# A nanobody interface with a TfoX N-terminal domain-containing protein

The starting design is a 125-residue nanobody that sits against strands, loops and a helix of a bacterial TfoX N-terminal domain-containing protein. All structures and binding effects described here are computed, and none is measured.

Target sequence: MPNIEAVWARIQEHESEEFHQIRGKAFHYGMFGGSIALSTTNQQIAKSDFEKALERVPLRNTVPVQDLRGPSYIYAILMDKRIRQNDW

Starting nanobody: QVQLVESGGGSVQAGGSLRLSCAASGQTLFNYSIGWFRQAPGKEREGVAALITFLGRAYYADSVKGRFTVSLDNAKNTVYLQMNSLKPEDTALYYCAAVRRGRETSLSESDYAYWGQGTQVTVSA

In silico complex, binder last:
């Protein structure tokens, strides 16, 4: 299981690429201030939120991360094959 | 390698406006995030504004929110910093800086790899 630093590097590498929420809505993200900025909202999601979510992978849906900021985006990013890379 | 050249600095009275330019060559700024920084005499260099170019998303230091606006002109490969309602405390050497897409970006100078030489802004009371 890769640590948050390794996973964050994967998230950085795929900045600006298209991702999809569980219901299919497309979005992009950019890296800013130890967080991601999102194309669809002014909300930012911190690296620490991803670290907490990483303890809960694999995610069947967004429910296991509903206590975190941006659960639909966390799900979409962590469960994308470019990010999970078969590690969870 | 991207090369950055700032221009548009000068002297202005308090309440006035200036527009700074950061012209890039060698690479398109769409592949970079851009920051504006300033250093007043005797102070550390501080972040003023940042732009995530591909999102069109801008961020500002609290001291300049509502007065400064950052923008990109893709055709001219140039980022602008529009500075309105200038105050004497805005007096500083202003720098633009860039970092490749896929890296951390913030208002922290340590995140930026490419720097211009700066343009002086002087605001008199």
């Amino acid at each position: 299981m890769p640590n948050i630093e390794a996973v964050w590097a994967r998230i950085q590498e795929h900045e600006s690429e298209e991702f999809h929420q569980i219901r299919g809505k497309a979005f992009h993200y950019g890296m800013f201030g130890g967080s991601i900025a999102l194309s669809t909202t002014n909300q930012q999601i911190a690296k620490s939120d991803f670290e907490k979510a990483l303890e809960r992978v694999p995610l069947r849906n967004t429910v296991p991360v509903q206590d975190l900021r941006g659960p639909s985006y966390i799900y979409a990013i962590l469960m994308d094959k470019r990010i999970r890379q078969n590690d969870w | 390698q991207v090369q950055l050249v700032e221009s548009g600095g000068g002297s202005v009275q308090a309440g006035g406006s200036l527009r700074l330019s950061c012209a890039a060559s060698g690479q398109t700024l769409f592949n970079y995030s851009i920051g504006w920084f300033r250093q007043a005499p005797g102070k550390e260099r501080e972040g003023v504004a940042a732009l995530i170019t591909f999102l069109g998303r801008a961020y500002y230091a609290d001291s300049v929110k509502g007065r400064f606006t950052v923008s990109l002109d893709n055709a001219k490969n140039t980022v602008y910093l529009q500075m309105n309602s200038l105050k004497p405390e805005d007096t500083a050497l202003y720098y633009c800086a860039a970092v490749r897409r896929g890296r951390e970006t913030s208002l922290s100078e340590s995140d930026y790899a490419y720097w211009g030489q700066g343009t002086q802004v002087t605001v008199s009371a």

Residues are numbered sequentially along each chain, without an antibody numbering scheme. In the nanobody's CDR2, Ala50, Ile52 and Tyr59 pack against target Phe32, and Tyr59 also hydrogen-bonds to target Gln44. Phe54 and Leu55 cover nearby strand and loop residues, while Arg57 bonds to the target backbone. In CDR3, Gly102 bonds to target Glu15, Glu104 reaches target Trp8, Gln12 and Gly34, and Thr105 lies against target Phe32 and Gly33.

## The CDR2 tip and the flanks of CDR3

The first mutant changes leucine 55 to proline. Against the starting design, its predicted binding is much weaker. The leucine packs on target Ala37 and Ser39, whereas the mutant has no reliable bound position. Proline shortens the side chain and constrains the backbone, either of which could disturb this turn.

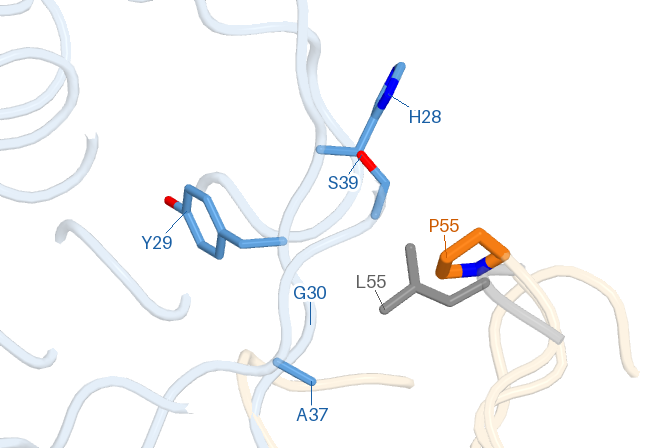
Leucine 55 to proline, laid onto the earlier pose near target His28, Tyr29, Ala37 and Ser39, with the old side chain gray, the new one orange and target residues blue. Here and below, any dashes link polar atoms that lie close in one sampled model; the text goes by what most predictions agree on, which may be fewer bonds.

The next mutant pairs arginine 101 to serine with serine 106 to aspartate, and predicted binding moves sharply downward. Arg101 only grazes target Glu15 and Ser16, as Ser106 does target Phe32 and Gly33. The mutant cannot be placed with confidence. Such light contacts do not explain the loss, although removing a positive charge and adding a negative one near target Glu15 may contribute.

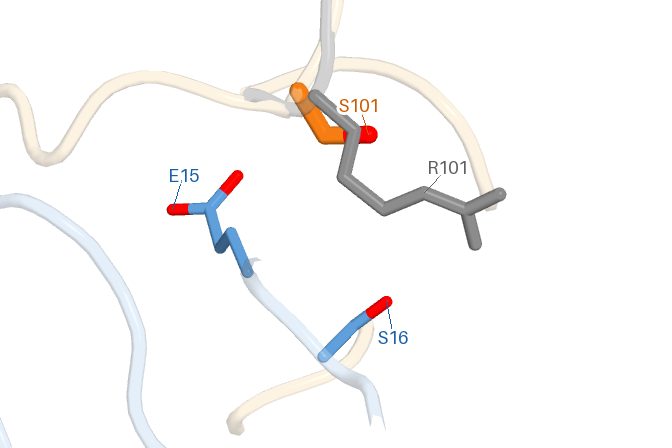
Arginine 101 to serine, laid onto the earlier pose beside target Glu15 and Ser16.

With leucine 55 to serine and arginine 57 to threonine, predicted binding is much worse. No dependable complex emerges. Serine offers little to replace the leucine's packing, and threonine is probably too short to reach the backbone of target Leu38 and Thr41 as the arginine does. Either change could be responsible, and the starting design remains the best so far.

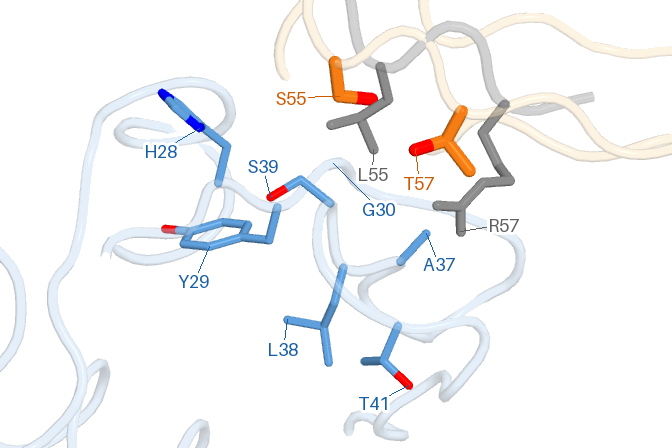
Leucine 55 to serine and arginine 57 to threonine, with target Ala37, Leu38, Ser39 and Thr41.

## Around target Phe32 and Ser16

A mutant with leucine 107 to phenylalanine is predicted to bind much more strongly than the best design so far, and takes its place. The leucine only brushes target Phe32, but the phenylalanine packs against it, suggesting that the larger aromatic side chain fills a gap. Its neighbors also adjust: nanobody Ile52 shifts from target Phe32 to Gly30, Thr105 stops packing on Phe32, and Arg57 settles against target Ala37.

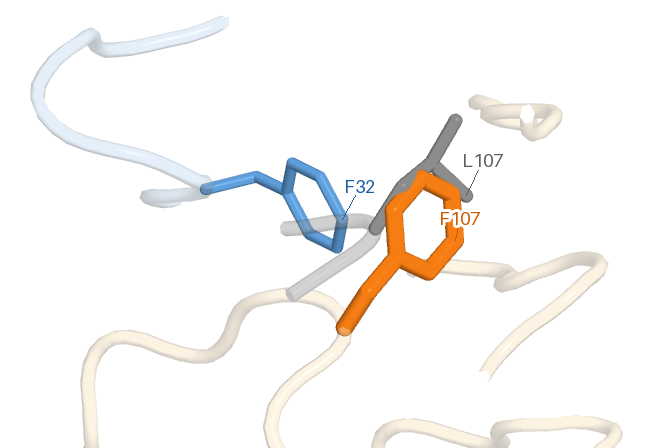
Leucine 107 to phenylalanine, beside target Phe32.

Changing isoleucine 52 to valine sends predicted binding steeply down. The shorter valine contacts target Phe32 instead of Gly30. Nanobody Glu104 and Thr105 also lose their packing and backbone bond, respectively, with target Met31. Glycine leaves the target strand exposed, and a longer side chain may be needed to cover it.

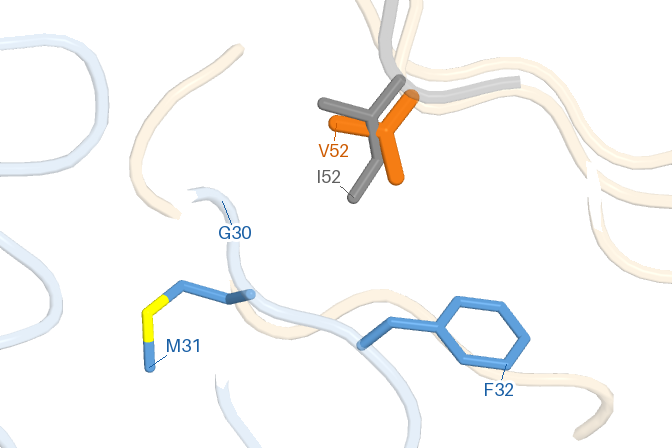
Isoleucine 52 to valine, with target Gly30, Met31 and Phe32.

Under the change of arginine 101 to lysine, predicted binding is better, and this mutant becomes the best design so far. In the Phe107 background the arginine hydrogen-bonds to target Ser16, while the lysine packs against it. Nanobody Phe54 loses its contact with target Tyr29. The slimmer lysine may fit this loop more easily while keeping a positive charge near target Glu15.

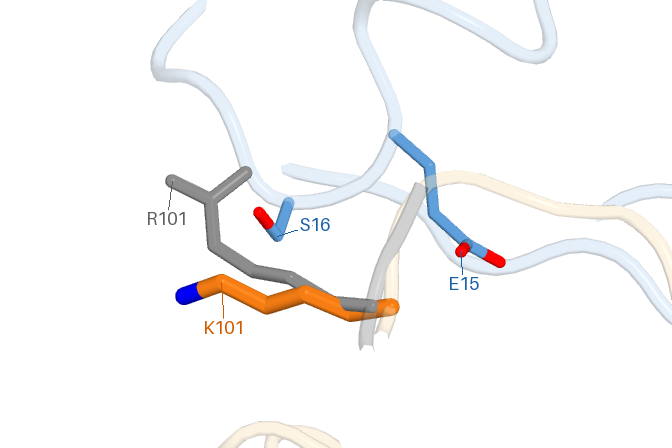
Arginine 101 to lysine, beside target Glu15 and Ser16.

Tyrosine 59 to histidine together with glycine 102 to arginine gives far weaker expected binding than the best design so far. Tyr59 packs on target Phe32, and the backbone of Gly102 bonds to target Glu15, but the mutant finds no convincing pose. A smaller ring at one site or added bulk at the other could account for this.

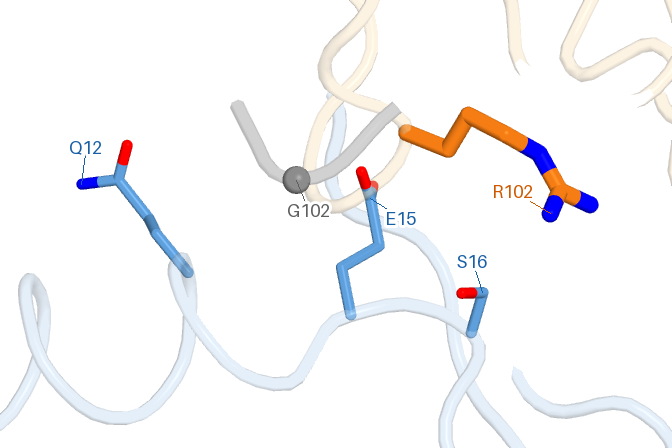
Glycine 102 to arginine, laid onto the earlier pose near target Gln12, Glu15 and Ser16.

For tyrosine 59 to leucine, the predicted direction is strongly downward. Leucine still packs on target Phe32, but nanobody Ile52 leaves target Gly30, and Glu104 loses its hydrogen bonds to target Trp8 and Gln12. Arg57 gains contact with target Asn42. The flat ring may hold the nanobody in an orientation that a branched aliphatic side chain cannot maintain.

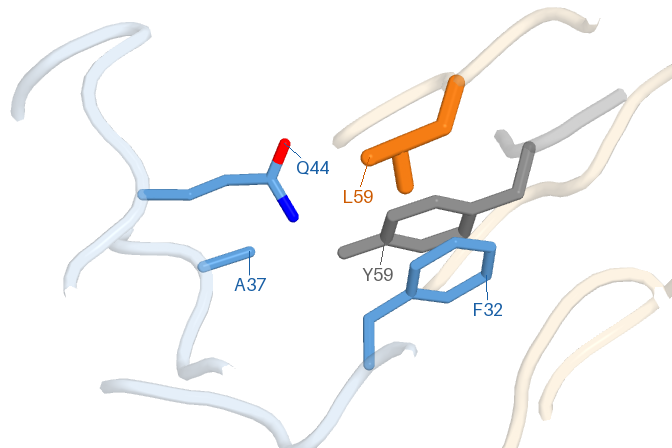
Tyrosine 59 to leucine, with target Phe32, Ala37 and Gln44.

With threonine 28 to proline and isoleucine 52 to leucine, modelled binding is better, and both changes are carried forward. Nanobody position 28, in CDR1, has no lasting target contact before or after, and Leu52 packs on target Gly30 just as isoleucine does. The contacts therefore do not explain the gain. Proline might stiffen CDR1, or leucine might fit more closely, but neither is tested alone.

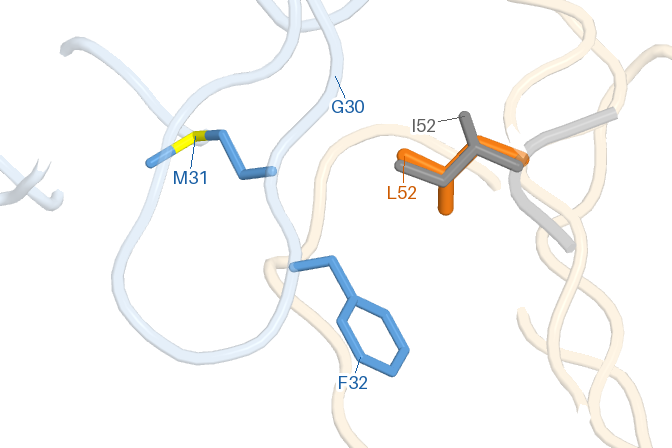
Isoleucine 52 to leucine, with target Gly30, Met31 and Phe32.

## CDR3 and the adjoining aromatic patch

Relative to the best design so far, arginine 103 to tyrosine with tyrosine 112 to phenylalanine is predicted to bind much more weakly. The backbone of Arg103 bonds to target Glu15, whereas Tyr103 only skims target Gln12, Glu15 and Met31. Position 112 loses its faint contact with target Phe32, and nanobody Glu104 stops packing on target Met31. CDR3 appears to shift, though the cause cannot be assigned to one change.

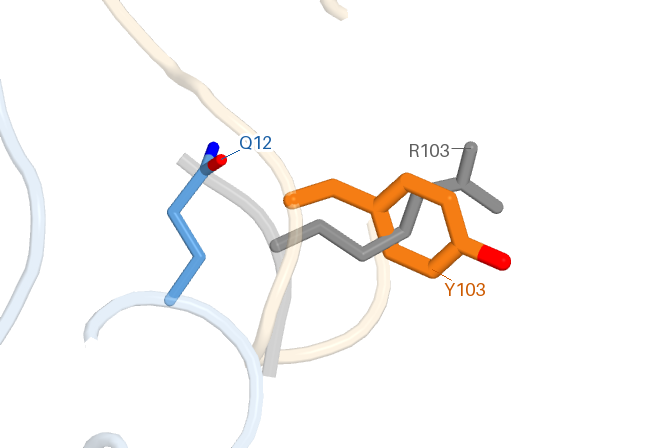
Arginine 103 to tyrosine, near target Gln12.

Phenylalanine 107 to valine drives predicted binding far down. Valine makes only marginal contact with target Phe32, and nanobody Phe54 loses a backbone bond to target His28. As with the original leucine, an aliphatic side chain seems unable to supply the packing that the ring provides.

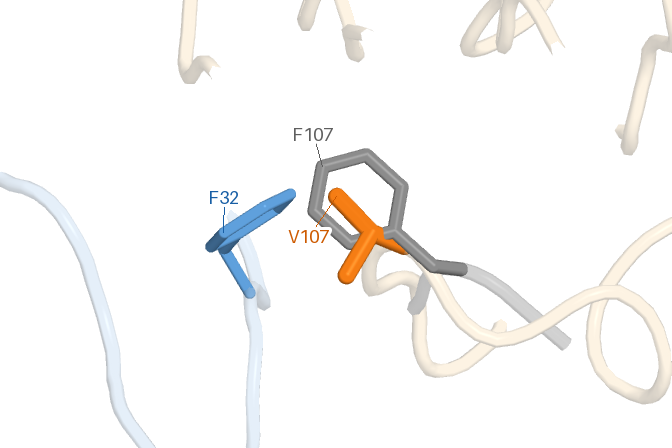
Phenylalanine 107 to valine, beside target Phe32.

Under tyrosine 59 to glutamine, expected binding is much worse. The tyrosine packs on target Phe32, while the mutant has no well-defined bound position. Glutamine can form hydrogen bonds but lacks a ring, which suggests that polarity alone does not serve here.

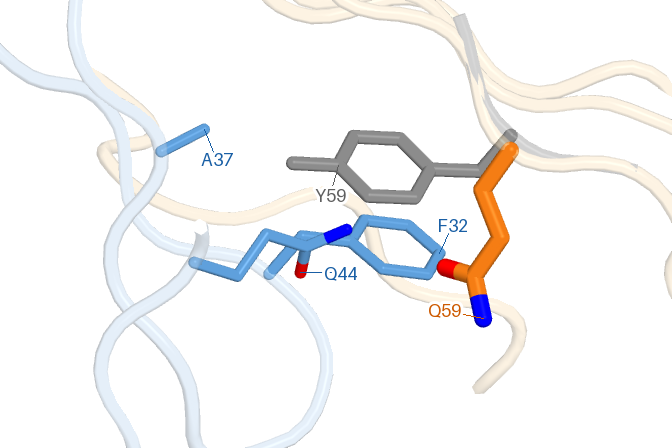
Tyrosine 59 to glutamine, laid onto the earlier pose with target Phe32, Ala37 and Gln44.

Alanine 50 to phenylalanine with arginine 103 to threonine is predicted to be far weaker than the best design so far. Both residues tried at position 50 pack on target Phe32, so the added ring finds no new partner and may crowd the patch. Thr103 loses the backbone bond to target Glu15, as Tyr103 does. Either change may contribute.

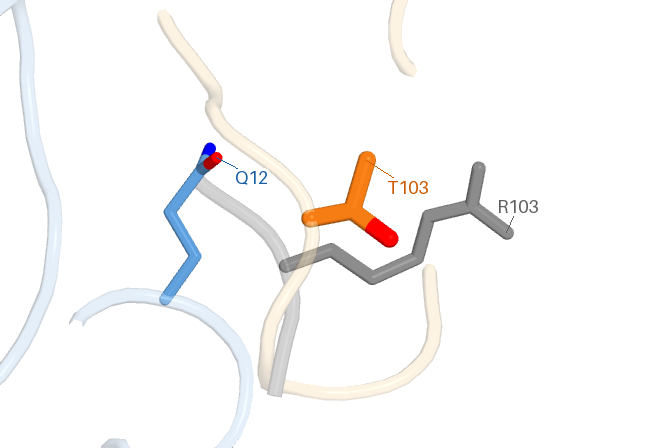
Arginine 103 to threonine, near target Gln12.

With glycine 102 to arginine on its own, predicted binding falls sharply. The glycine's backbone bonds to target Glu15, and the mutant again lacks a credible pose. Although arginine could complement that glutamate, the loop probably needs glycine's small size or flexibility. This change could by itself explain the earlier result with His59, leaving the histidine's effect unknown.

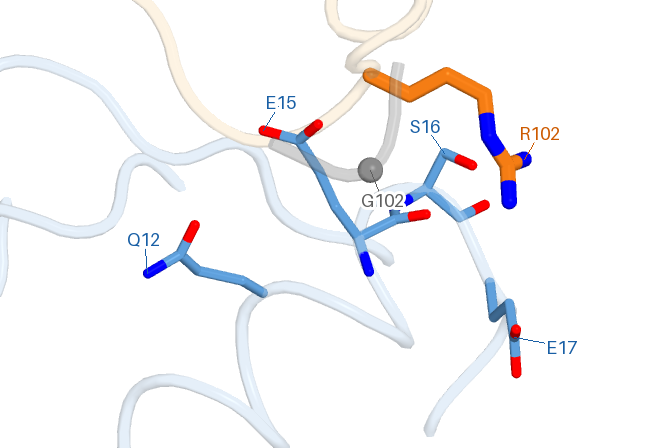
Glycine 102 to arginine, laid onto the earlier pose near target Gln12, Glu15, Ser16 and Glu17.

## CDR2 along the target strands

With leucine 55 to valine and arginine 57 to glycine, predicted binding is worse. Valine keeps the leucine's contacts with target His28, Tyr29, Ala37 and Ser39 and adds Gly30. Glycine hardly reaches target Ala37 and gives up the arginine's bonds to the backbone of target Leu38 and Thr41. The missing arginine is the likelier cause, although the pair is not separated.

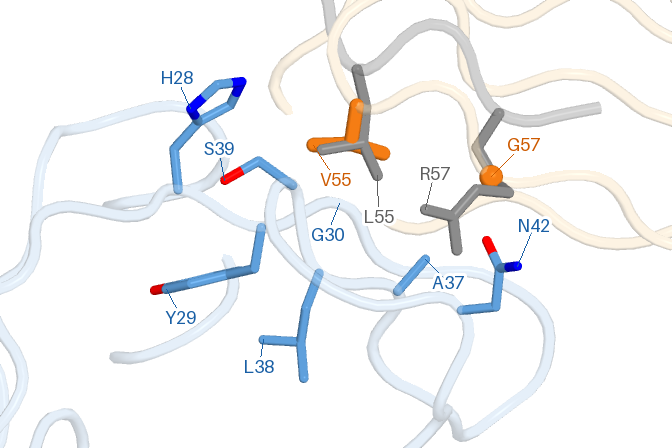
Leucine 55 to valine and arginine 57 to glycine, with target His28, Tyr29, Ala37, Leu38 and Ser39.

Tyrosine 59 to methionine is computed to bind much more weakly than the best design so far. Methionine still packs on target Phe32, but nanobody Phe54, Lys101 and Arg103 lose contacts with target His28, Ser16 and Glu15, respectively. As with leucine, a hydrophobic chain preserves the local contact yet seems not to hold the wider interface in place.

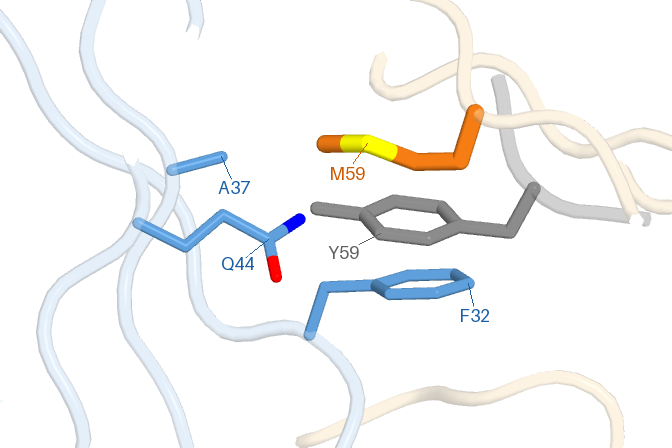
Tyrosine 59 to methionine, with target Phe32, Ala37 and Gln44.

## What the target favors

The best design overall carries threonine 28 to proline, isoleucine 52 to leucine, arginine 101 to lysine and leucine 107 to phenylalanine. It is predicted to bind much more strongly than the starting design, with a confidently modelled interface.

Final nanobody: QVQLVESGGGSVQAGGSLRLSCAASGQPLFNYSIGWFRQAPGKEREGVAALLTFLGRAYYADSVKGRFTVSLDNAKNTVYLQMNSLKPEDTALYYCAAVRKGRETSFSESDYAYWGQGTQVTVSA

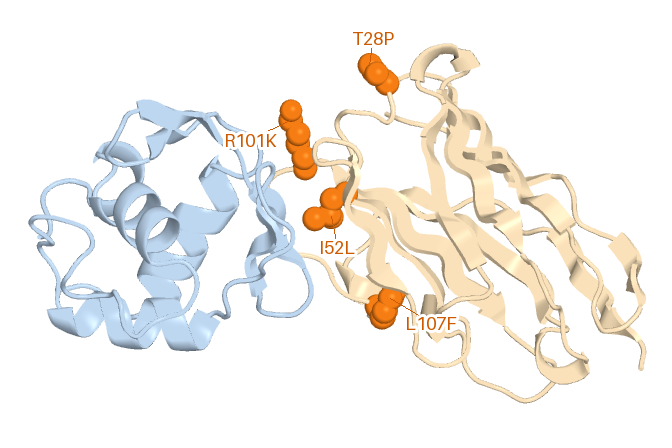
The final complex, with the target pale blue, the nanobody pale orange and side chains that differ from the start shown as orange spheres.

The predictions favor aromatic packing around target Phe32, supplied by nanobody Tyr59 and Phe107, with a small Ala50 alongside. Leucine or isoleucine at nanobody position 52 covers target Gly30. Phe54 and a hydrophobic residue at 55 cover the neighboring strands and loops, while the long Arg57 reaches the backbone of target Leu38 and Thr41.

In CDR3, the predictions favor Lys101 against target Ser16, followed by Gly102 and Arg103, whose backbones bond to target Glu15. Nanobody Glu104 and Thr105 link the loop to target Trp8, Gln12, Met31, Gly33 and Gly34, though neither is varied here.

The clearest changes to avoid in the nanobody are loss of the ring at 59 or 107, valine at 52, proline at 55 and arginine at 102. Shortening Arg57, replacing Arg103 and enlarging Ala50 also look unfavorable in the predictions, but that evidence comes only from paired changes.